User: The target is a DUF4325 domain-containing protein from the PVC group.

Target sequence: MNVELRLAQEFGAHLADGEAAARFRLTRIEPYVAISPRITLDFTGVRSANSSFMNALVAGLVEQHGEAALARFVFKGCNPMVRVLVEAAIDLGLQKIEGRIDA

Starting minibinder: EEFRFSRSGISPDFIDVFAEAVREARRSDFSEDEAEAFLAGLRLLRRHGSEEELEEMLEFIRQ

The predicted pose of the binder on its target:
Amino acid sequence: MNVELRLAQEFGAHLADGEAAARFRLTRIEPYVAISPRITLDFTGVRSANSSFMNALVAGLVEQHGEAALARFVFKGCNPMVRVLVEAAIDLGLQKIEGRIDA
Amino acid sequence: EEFRFSRSGISPDFIDVFAEAVREARRSDFSEDEAEAFLAGLRLLRRHGSEEELEEMLEFIRQ
């Protein structure tokens, strides 16, 4: 079962509310990670985003599921700015996992 | 267009994507959200790219 989530339908063109992003992650994404071979996050229609939103969403997924969960996520429809933020958020999540080990 | 992230460092086309984001920002008002994104991209490039790649991007942003 593949899951596709359209972020502009959920939040509009501007992804700014990190608390809403965290809630969306916990209610609409996390229930499917263990059972879905592919989860697509579709950013079509998103014109801008900030780090608060992207870190809560994407870095949060990496923190919860580790590096192995990255194989399940597909990012679609990102404009160049959004793609820079997504890639930075993935790396931030991986850093936080590594930082816990190094404590 | 879609992508998956590989844990081998930055994606193969990241520098091209970053440069396109800078060019798009120049065609419109440069926003604080764009500045925040570019700082995040520079940190990523510093962690995973070469010194040459980082310096080239910094020079490009200053143009």

Advisor: All structures and outcomes here are computed predictions, and none has been tested by experiment.

User: Binder residue E24, in the first helix, rests against target P80. If E24->L is the only difference, does predicted binding stay the same?

Advisor: No, it is predicted to fall sharply, and the mutant has no reliable placement on the target. Leucine could in principle pack on proline, so the loss may reflect a need for a polar side chain here. The starting design remains the parent sequence, the best so far.

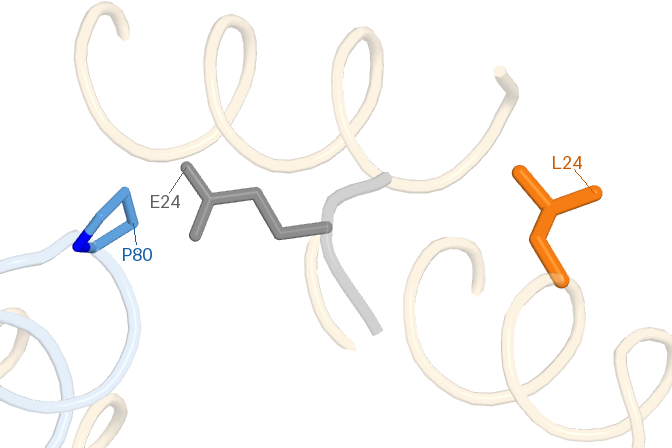
E24->L near target P80, with the mutant overlaid on the earlier pose; the old side chain is gray, the new one orange and target residues blue. Each close-up shows one of several predicted models, with close polar atoms joined by dashes; the text follows the consensus of the predictions, so the two can differ.

User: In the binder's second helix, H48 hydrogen-bonds to target D91. Is modelled binding tighter or looser after H48->Y?

Advisor: Neither, really, in the prediction. Y48 keeps the hydrogen bond and also packs against D91, while binder L44 gains contact with target A88. Both side chains can donate a hydrogen bond to a carboxylate, which may make them interchangeable. H48 stays.

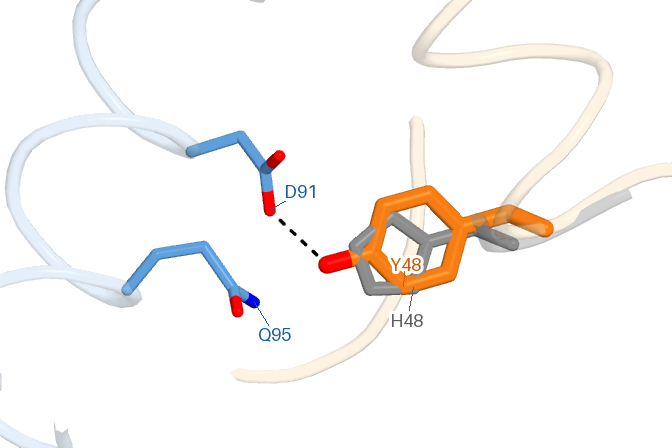
H48->Y beside target D91 and Q95.

User: Back at binder E24, which lies on target P80, does E24->Y weaken or strengthen the predicted association?

Advisor: It weakens the predicted association greatly, leaving no trustworthy pose. An aromatic ring does no better than leucine, suggesting that this position dislikes bulky, uncharged side chains. The change is dropped.

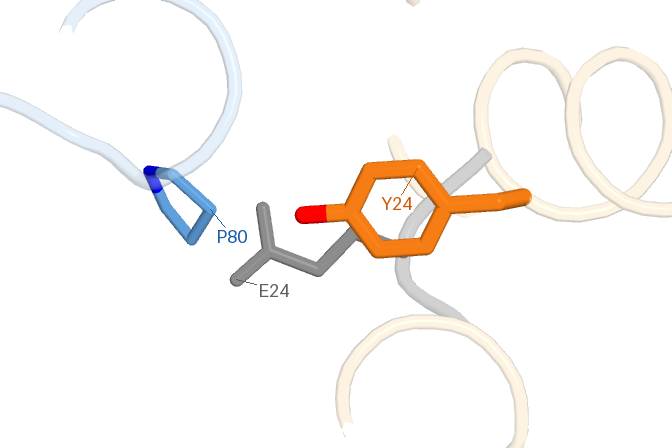
E24->Y with target P80.

User: Binder E20, in the first helix, also touches target P80. E36, in the second, touches target S51 and hydrogen-bonds to its backbone. Is E20->K together with E36->L harmful or helpful?

Advisor: Neither, apparently: predicted binding is about level. K20 still lies against P80, presumably using its carbon stem as glutamate does. L36 cannot make the hydrogen bond and only grazes S51. That bond looks dispensable, though the two changes could offset each other. Neither is kept.

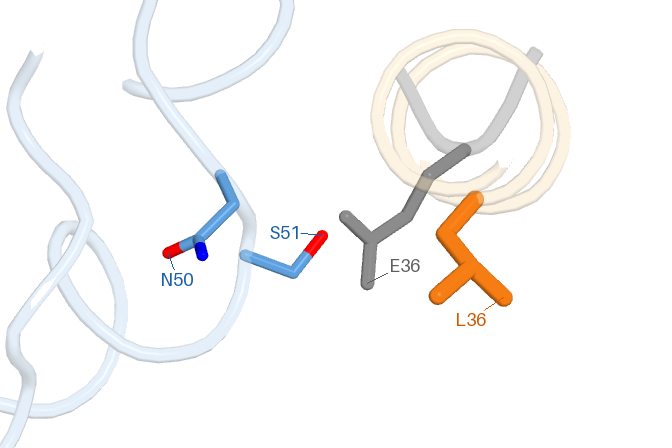
E36->L next to target N50 and S51.

User: F38, in the binder's second helix, has no consistent contact with the target. With F38->I, is the binder expected to become less sticky?

Advisor: No, it is predicted to become stickier. I38 makes no consistent contact in this mutant either, so contacts do not explain the gain. A smaller hydrophobic side chain may let the binder's helices settle together better. F38->I joins the parent sequence.

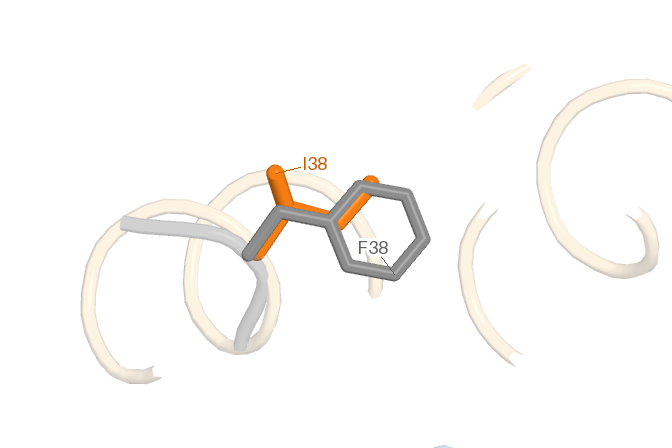
F38->I, with no target residue near enough to show.

User: E2, in the binder's N-terminal loop, lies on target strand residues V74 and K76. With only E2->D, does computed binding hold steady?

Advisor: Yes, it is predicted to stay about the same. D2 touches the same residues and keeps a negative charge near the lysine, so side-chain length seems to matter little. The parent sequence keeps E2.

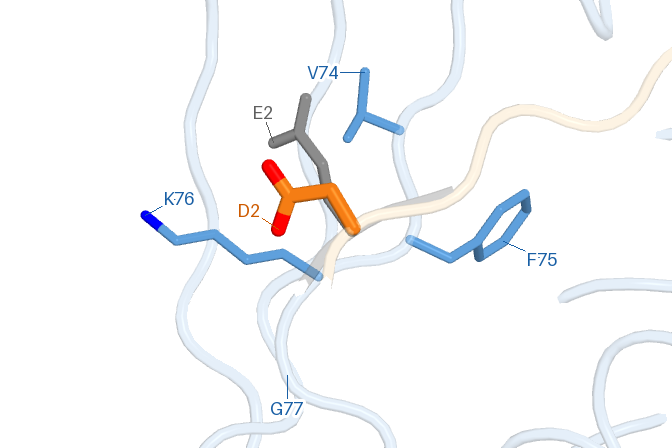
E2->D alongside target V74, F75, K76 and G77.

User: Binder F5, in that loop, packs against target L70 and I90, and E24 still meets target P80. Tighter or looser predicted binding after F5->Y plus E24->R?

Advisor: Tighter, by the prediction. Y5 keeps those hydrophobic contacts, also touches target L94 and E67, and hydrogen-bonds to E67. R24 stays on P80. Elsewhere, binder A21 meets target M81, binder D33 meets target N50, and binder R47 forms a salt bridge with target E98, while binder E36 loses its bond to target S51.

Tyrosine plausibly suits a greasy patch with an acid at its rim, and arginine is long and charged like the glutamate it replaces. Neither change can be credited alone, and both enter the parent sequence.

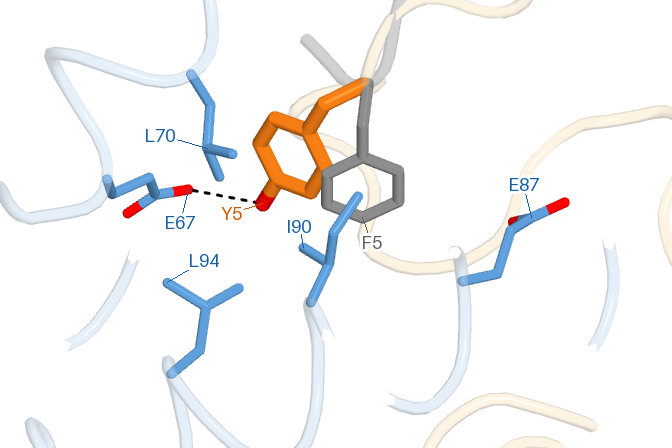
F5->Y among target E67, L70, E87, I90 and L94.

User: Binder F3 pairs its backbone with target F75 and packs against F75, R83, V86, E87 and I90. Binder F14, in the first helix, covers target V84 and E87. Does combining F3->I and F14->R weaken or strengthen the modelled association?

Advisor: It weakens the modelled association severely, and no dependable pose emerges. Isoleucine may underfill the site of F3, and arginine puts a charge against hydrophobic V84. Either could be responsible, and both phenylalanines stay.

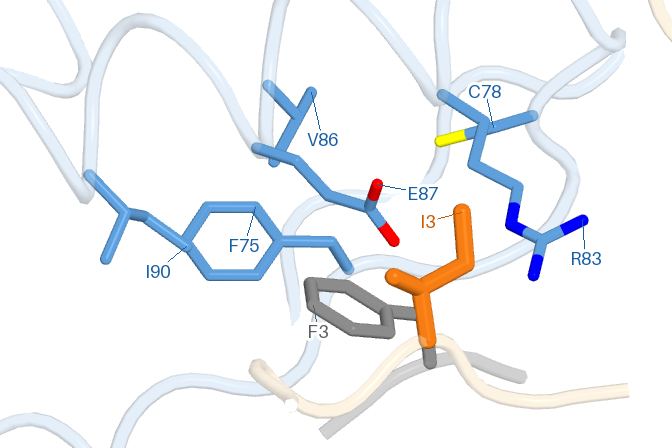
F3->I with target F75, C78, R83, V86, E87 and I90.

User: L39, in the binder's second helix, makes no lasting target contact. Is L39->A harmful or helpful?

Advisor: Neither, apparently, as far as predicted binding goes. A39 also stays off the target, and alanine suits helices, so the extra bulk seems unnecessary. The change is not carried forward.

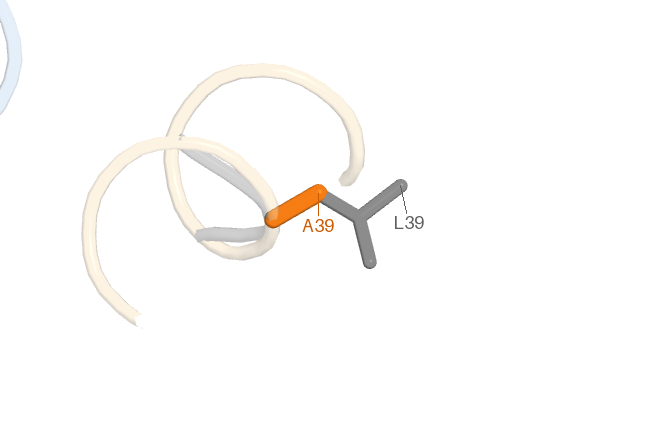
L39->A, with no target residue within drawing range.

User: Returning to binder E2, on target V74 and K76, does E2->L make the binder less sticky in the prediction?

Advisor: Yes, it is predicted to be less sticky. L2 pairs its backbone with target F75 and packs against F75, R83 and V86, contacts that belong to binder F3 in the parent sequence. Binder R47 also loses its packing against target D91. A hydrophobic residue at position 2 may compete for the site of F3 and pull the segment out of register, which aspartate does not do. E2 stays.

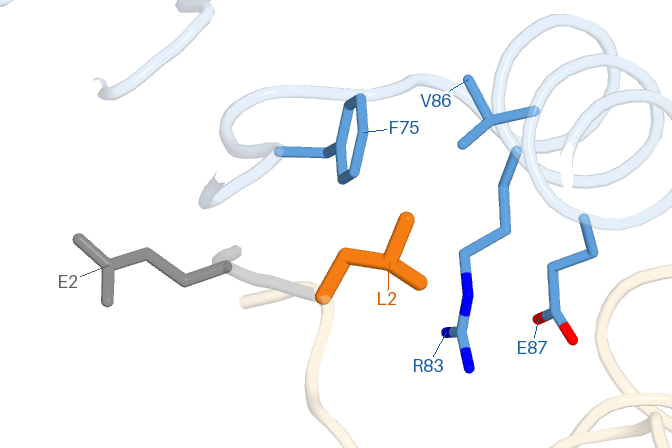
E2->L with target F75, R83, V86 and E87, the old binder overlaid on the new pose.

User: A21, in the binder's first helix, touches target P80 and M81. If A21->D is the sole change, is binding expected to remain the same?

Advisor: Yes, predicted binding is roughly unchanged. D21 keeps those contacts and reaches target V84. Binder R24 gains target N79, binder L44 gains target A88, and binder E36 recovers its bond to target S51. Meanwhile, binder D33 and R47 lose target N50 and E98, respectively. The gains and losses may cancel, and A21 is retained.

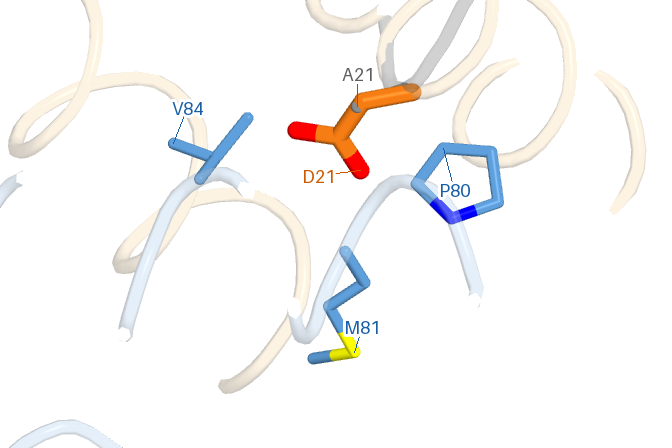
A21->D against target P80, M81 and V84.

User: I10, in the loop before the binder's first helix, only brushes target E87. Tighter or looser computed binding after I10->Q?

Advisor: Much looser, the prediction says. Q10 brushes E87 just as lightly, so target contacts do not account for it. Isoleucine may brace the loop against the binder's own core, a job that polar glutamine would do poorly. I10 stays.

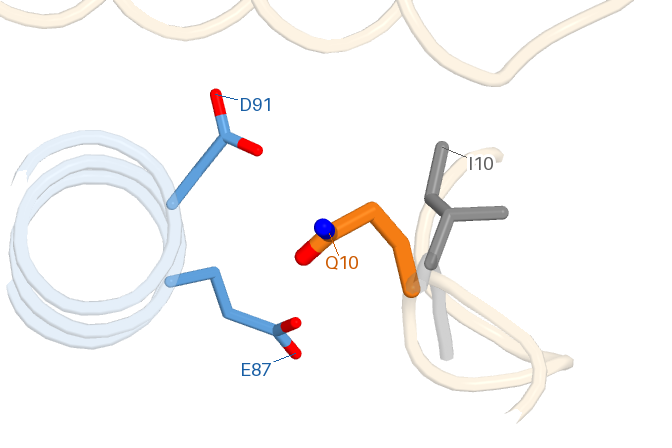
I10->Q near target E87 and D91.

User: Binder R47, in the second helix, packs against target D91 and Q95 and forms salt bridges with D91 and E98. Does R47->F weaken or strengthen the predicted association?

Advisor: It weakens it in the prediction. F47 hardly reaches D91 and Q95, and the salt bridges vanish, although binder H48 now packs against D91. This acidic stretch probably wants a positive partner. The parent sequence keeps R47.

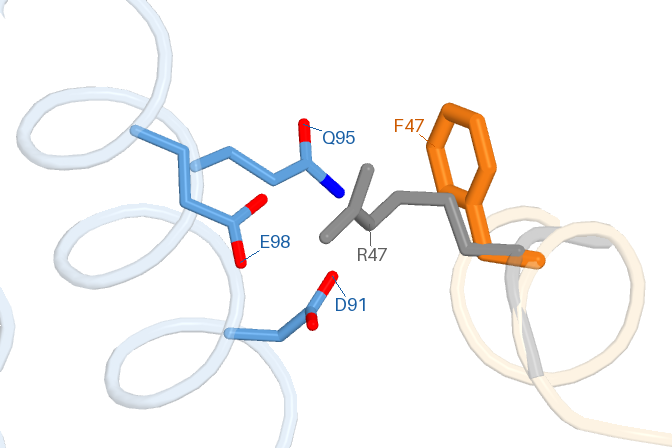
R47->F facing target D91, Q95 and E98.

User: S6, in the binder's N-terminal loop, has no regular contact with the target. Is S6->R harmful or helpful?

Advisor: Helpful, apparently: predicted binding improves. R6 has no regular contact either, and binder R47 loses its salt bridge to target E98, so the contacts offer no explanation. Effects on loop shape or overall charge are possible. S6->R becomes part of the parent sequence.

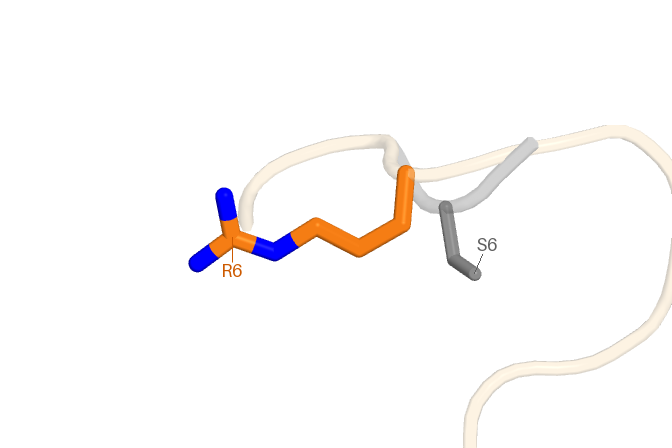
S6->R, with no target residue close enough to appear.

User: Binder F3 pairs with the backbone of target F75 and nestles among F75, R83, V86 and E87. Binder V17, in the first helix, lies on target P80 and R83. With F3->N and V17->E together, is the binder expected to be less sticky?

Advisor: Yes, far less sticky in the prediction, with no credible pose. Both changes put polar groups where hydrophobic side chains pack, which probably makes burial costly. The blame cannot be divided, though both mutants that replace F3 fare badly. Neither change is kept.

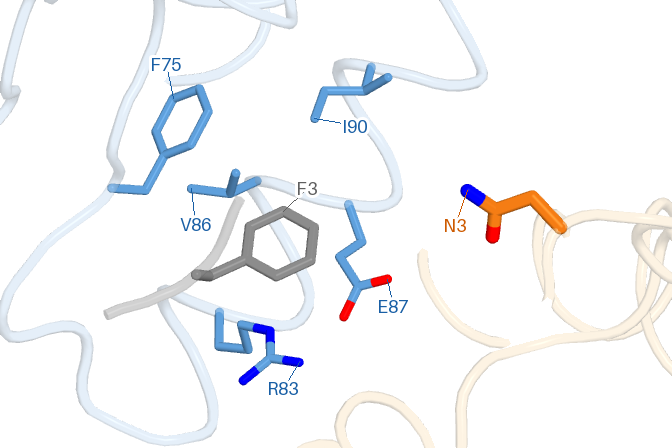
F3->N with target F75, R83, V86, E87 and I90, the mutant overlaid on the earlier pose.

User: Binder H48 still hydrogen-bonds to target D91. If H48->Y is made in the current parent sequence, does modelled binding stay the same?

Advisor: Yes, it is again predicted to be about the same. Y48 bonds to and packs against D91, and binder L44 gains target A88, but binder R47 loses its packing on D91. The larger ring seems to bring no net benefit, so H48 remains.

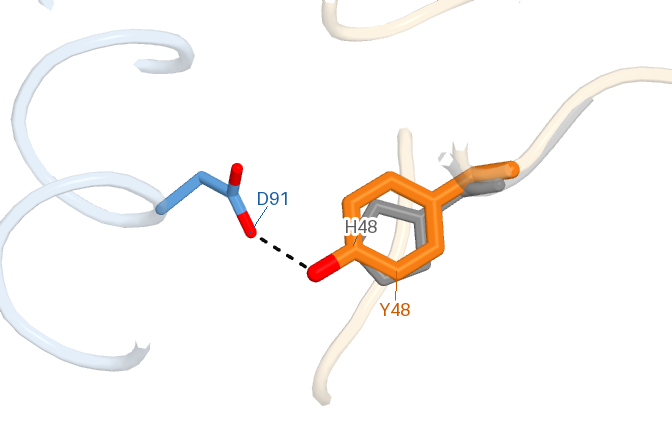
H48->Y beside target D91.

User: Binder I10 has only that glancing contact with target E87. Tighter or looser predicted binding after I10->P?

Advisor: Looser, as modelled. P10 still just skims E87. Since glutamine also does poorly, the loop may depend on a sizeable hydrophobic side chain here, and proline constrains the backbone too. The change is discarded.

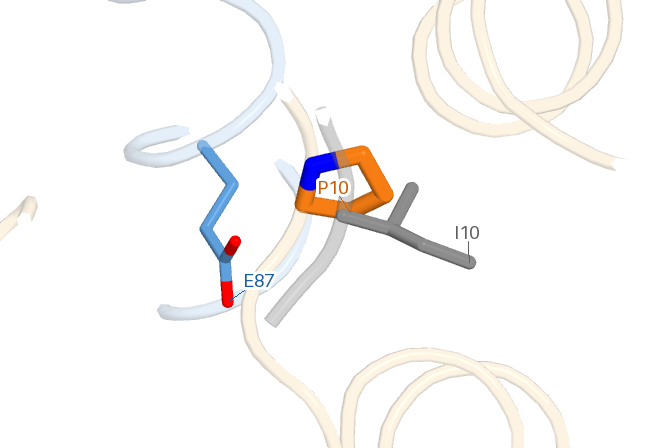
I10->P near target E87.

User: D29, in the loop between the binder's first two helices, makes no persistent target contact. Does D29->G weaken or strengthen the computed association?

Advisor: It weakens the computed association. G29 is also away from the target, so any cause is probably indirect. Glycine may loosen the turn that holds the helices in position. D29 stays.

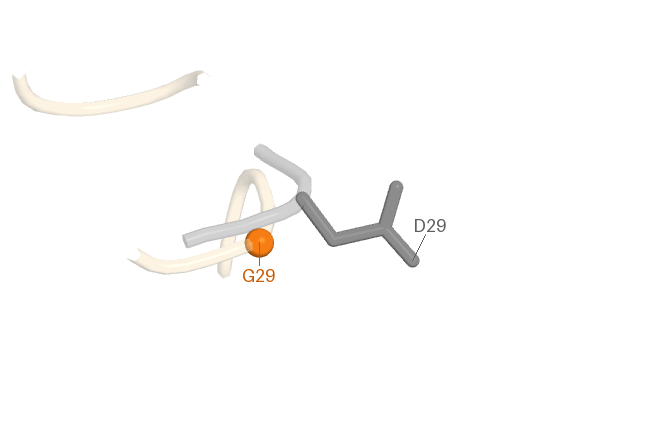
D29->G, with no target residue nearby to draw.

User: D33, in the binder's second helix, touches target N50. Is D33->E harmful or helpful?

Advisor: Neither, apparently, with predicted binding about even. E33 keeps N50, and its longer side chain reaches a hydrogen bond with target S48, while binder A21 loses target M81. An extra, probably exposed, hydrogen bond may be worth little. The parent sequence keeps D33.

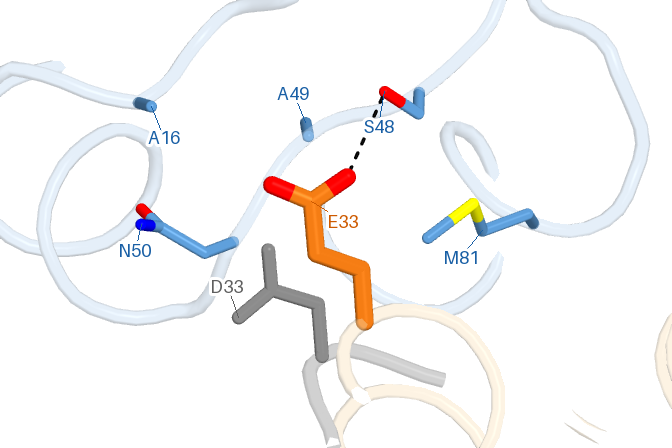
D33->E with target A16, S48, A49, N50 and M81.

User: Which design comes out best overall?

Advisor: The one carrying F5->Y, S6->R, E24->R and F38->I. It is predicted to bind far better than the starting design, with a confidently modelled interface in which binder I38 now touches target M81.

Final sequence: EEFRYRRSGISPDFIDVFAEAVRRARRSDFSEDEAEAILAGLRLLRRHGSEEELEEMLEFIRQ

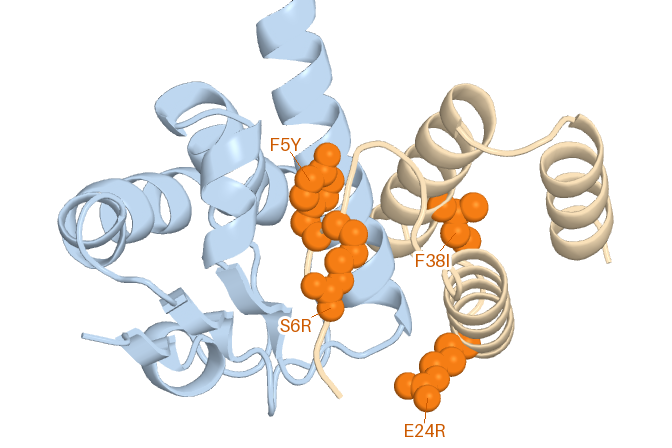
The final complex, with the target pale blue, the binder pale orange and side chains that differ from the start as orange spheres.

User: What does this target want from a binder?

Advisor: The predictions favor an extended segment along the target's strand, with binder E1, F3 and R4 hydrogen-bonding to the backbone of target G77, F75 and A71. They favor an acidic residue at binder position 2, phenylalanine at 3 beside target F75 and V86, and an aromatic ring at 5 over target L70, I90 and L94. Tyrosine there also bonds to target E67, though its benefit is seen only alongside R24.

On the target's helix, the favored design lays hydrophobic binder F14, V17, F18, A37 and I38 over target P80, M81, V84 and L85, with a long charged residue at binder position 24. Polar partners complete the interface: binder S11 and D13 for target R83, S11 also for target E87, and binder R47 with a hydrogen-bond donor at 48 for target D91. Binder R6, I10 and D29 are favored despite little or no direct contact.

The predictions argue against leucine at binder position 2, leucine or tyrosine at 24, glutamine or proline at 10, glycine at 29 and phenylalanine at 47. Replacing binder F3, F14 or V17 also looks risky, although that evidence comes only from paired changes.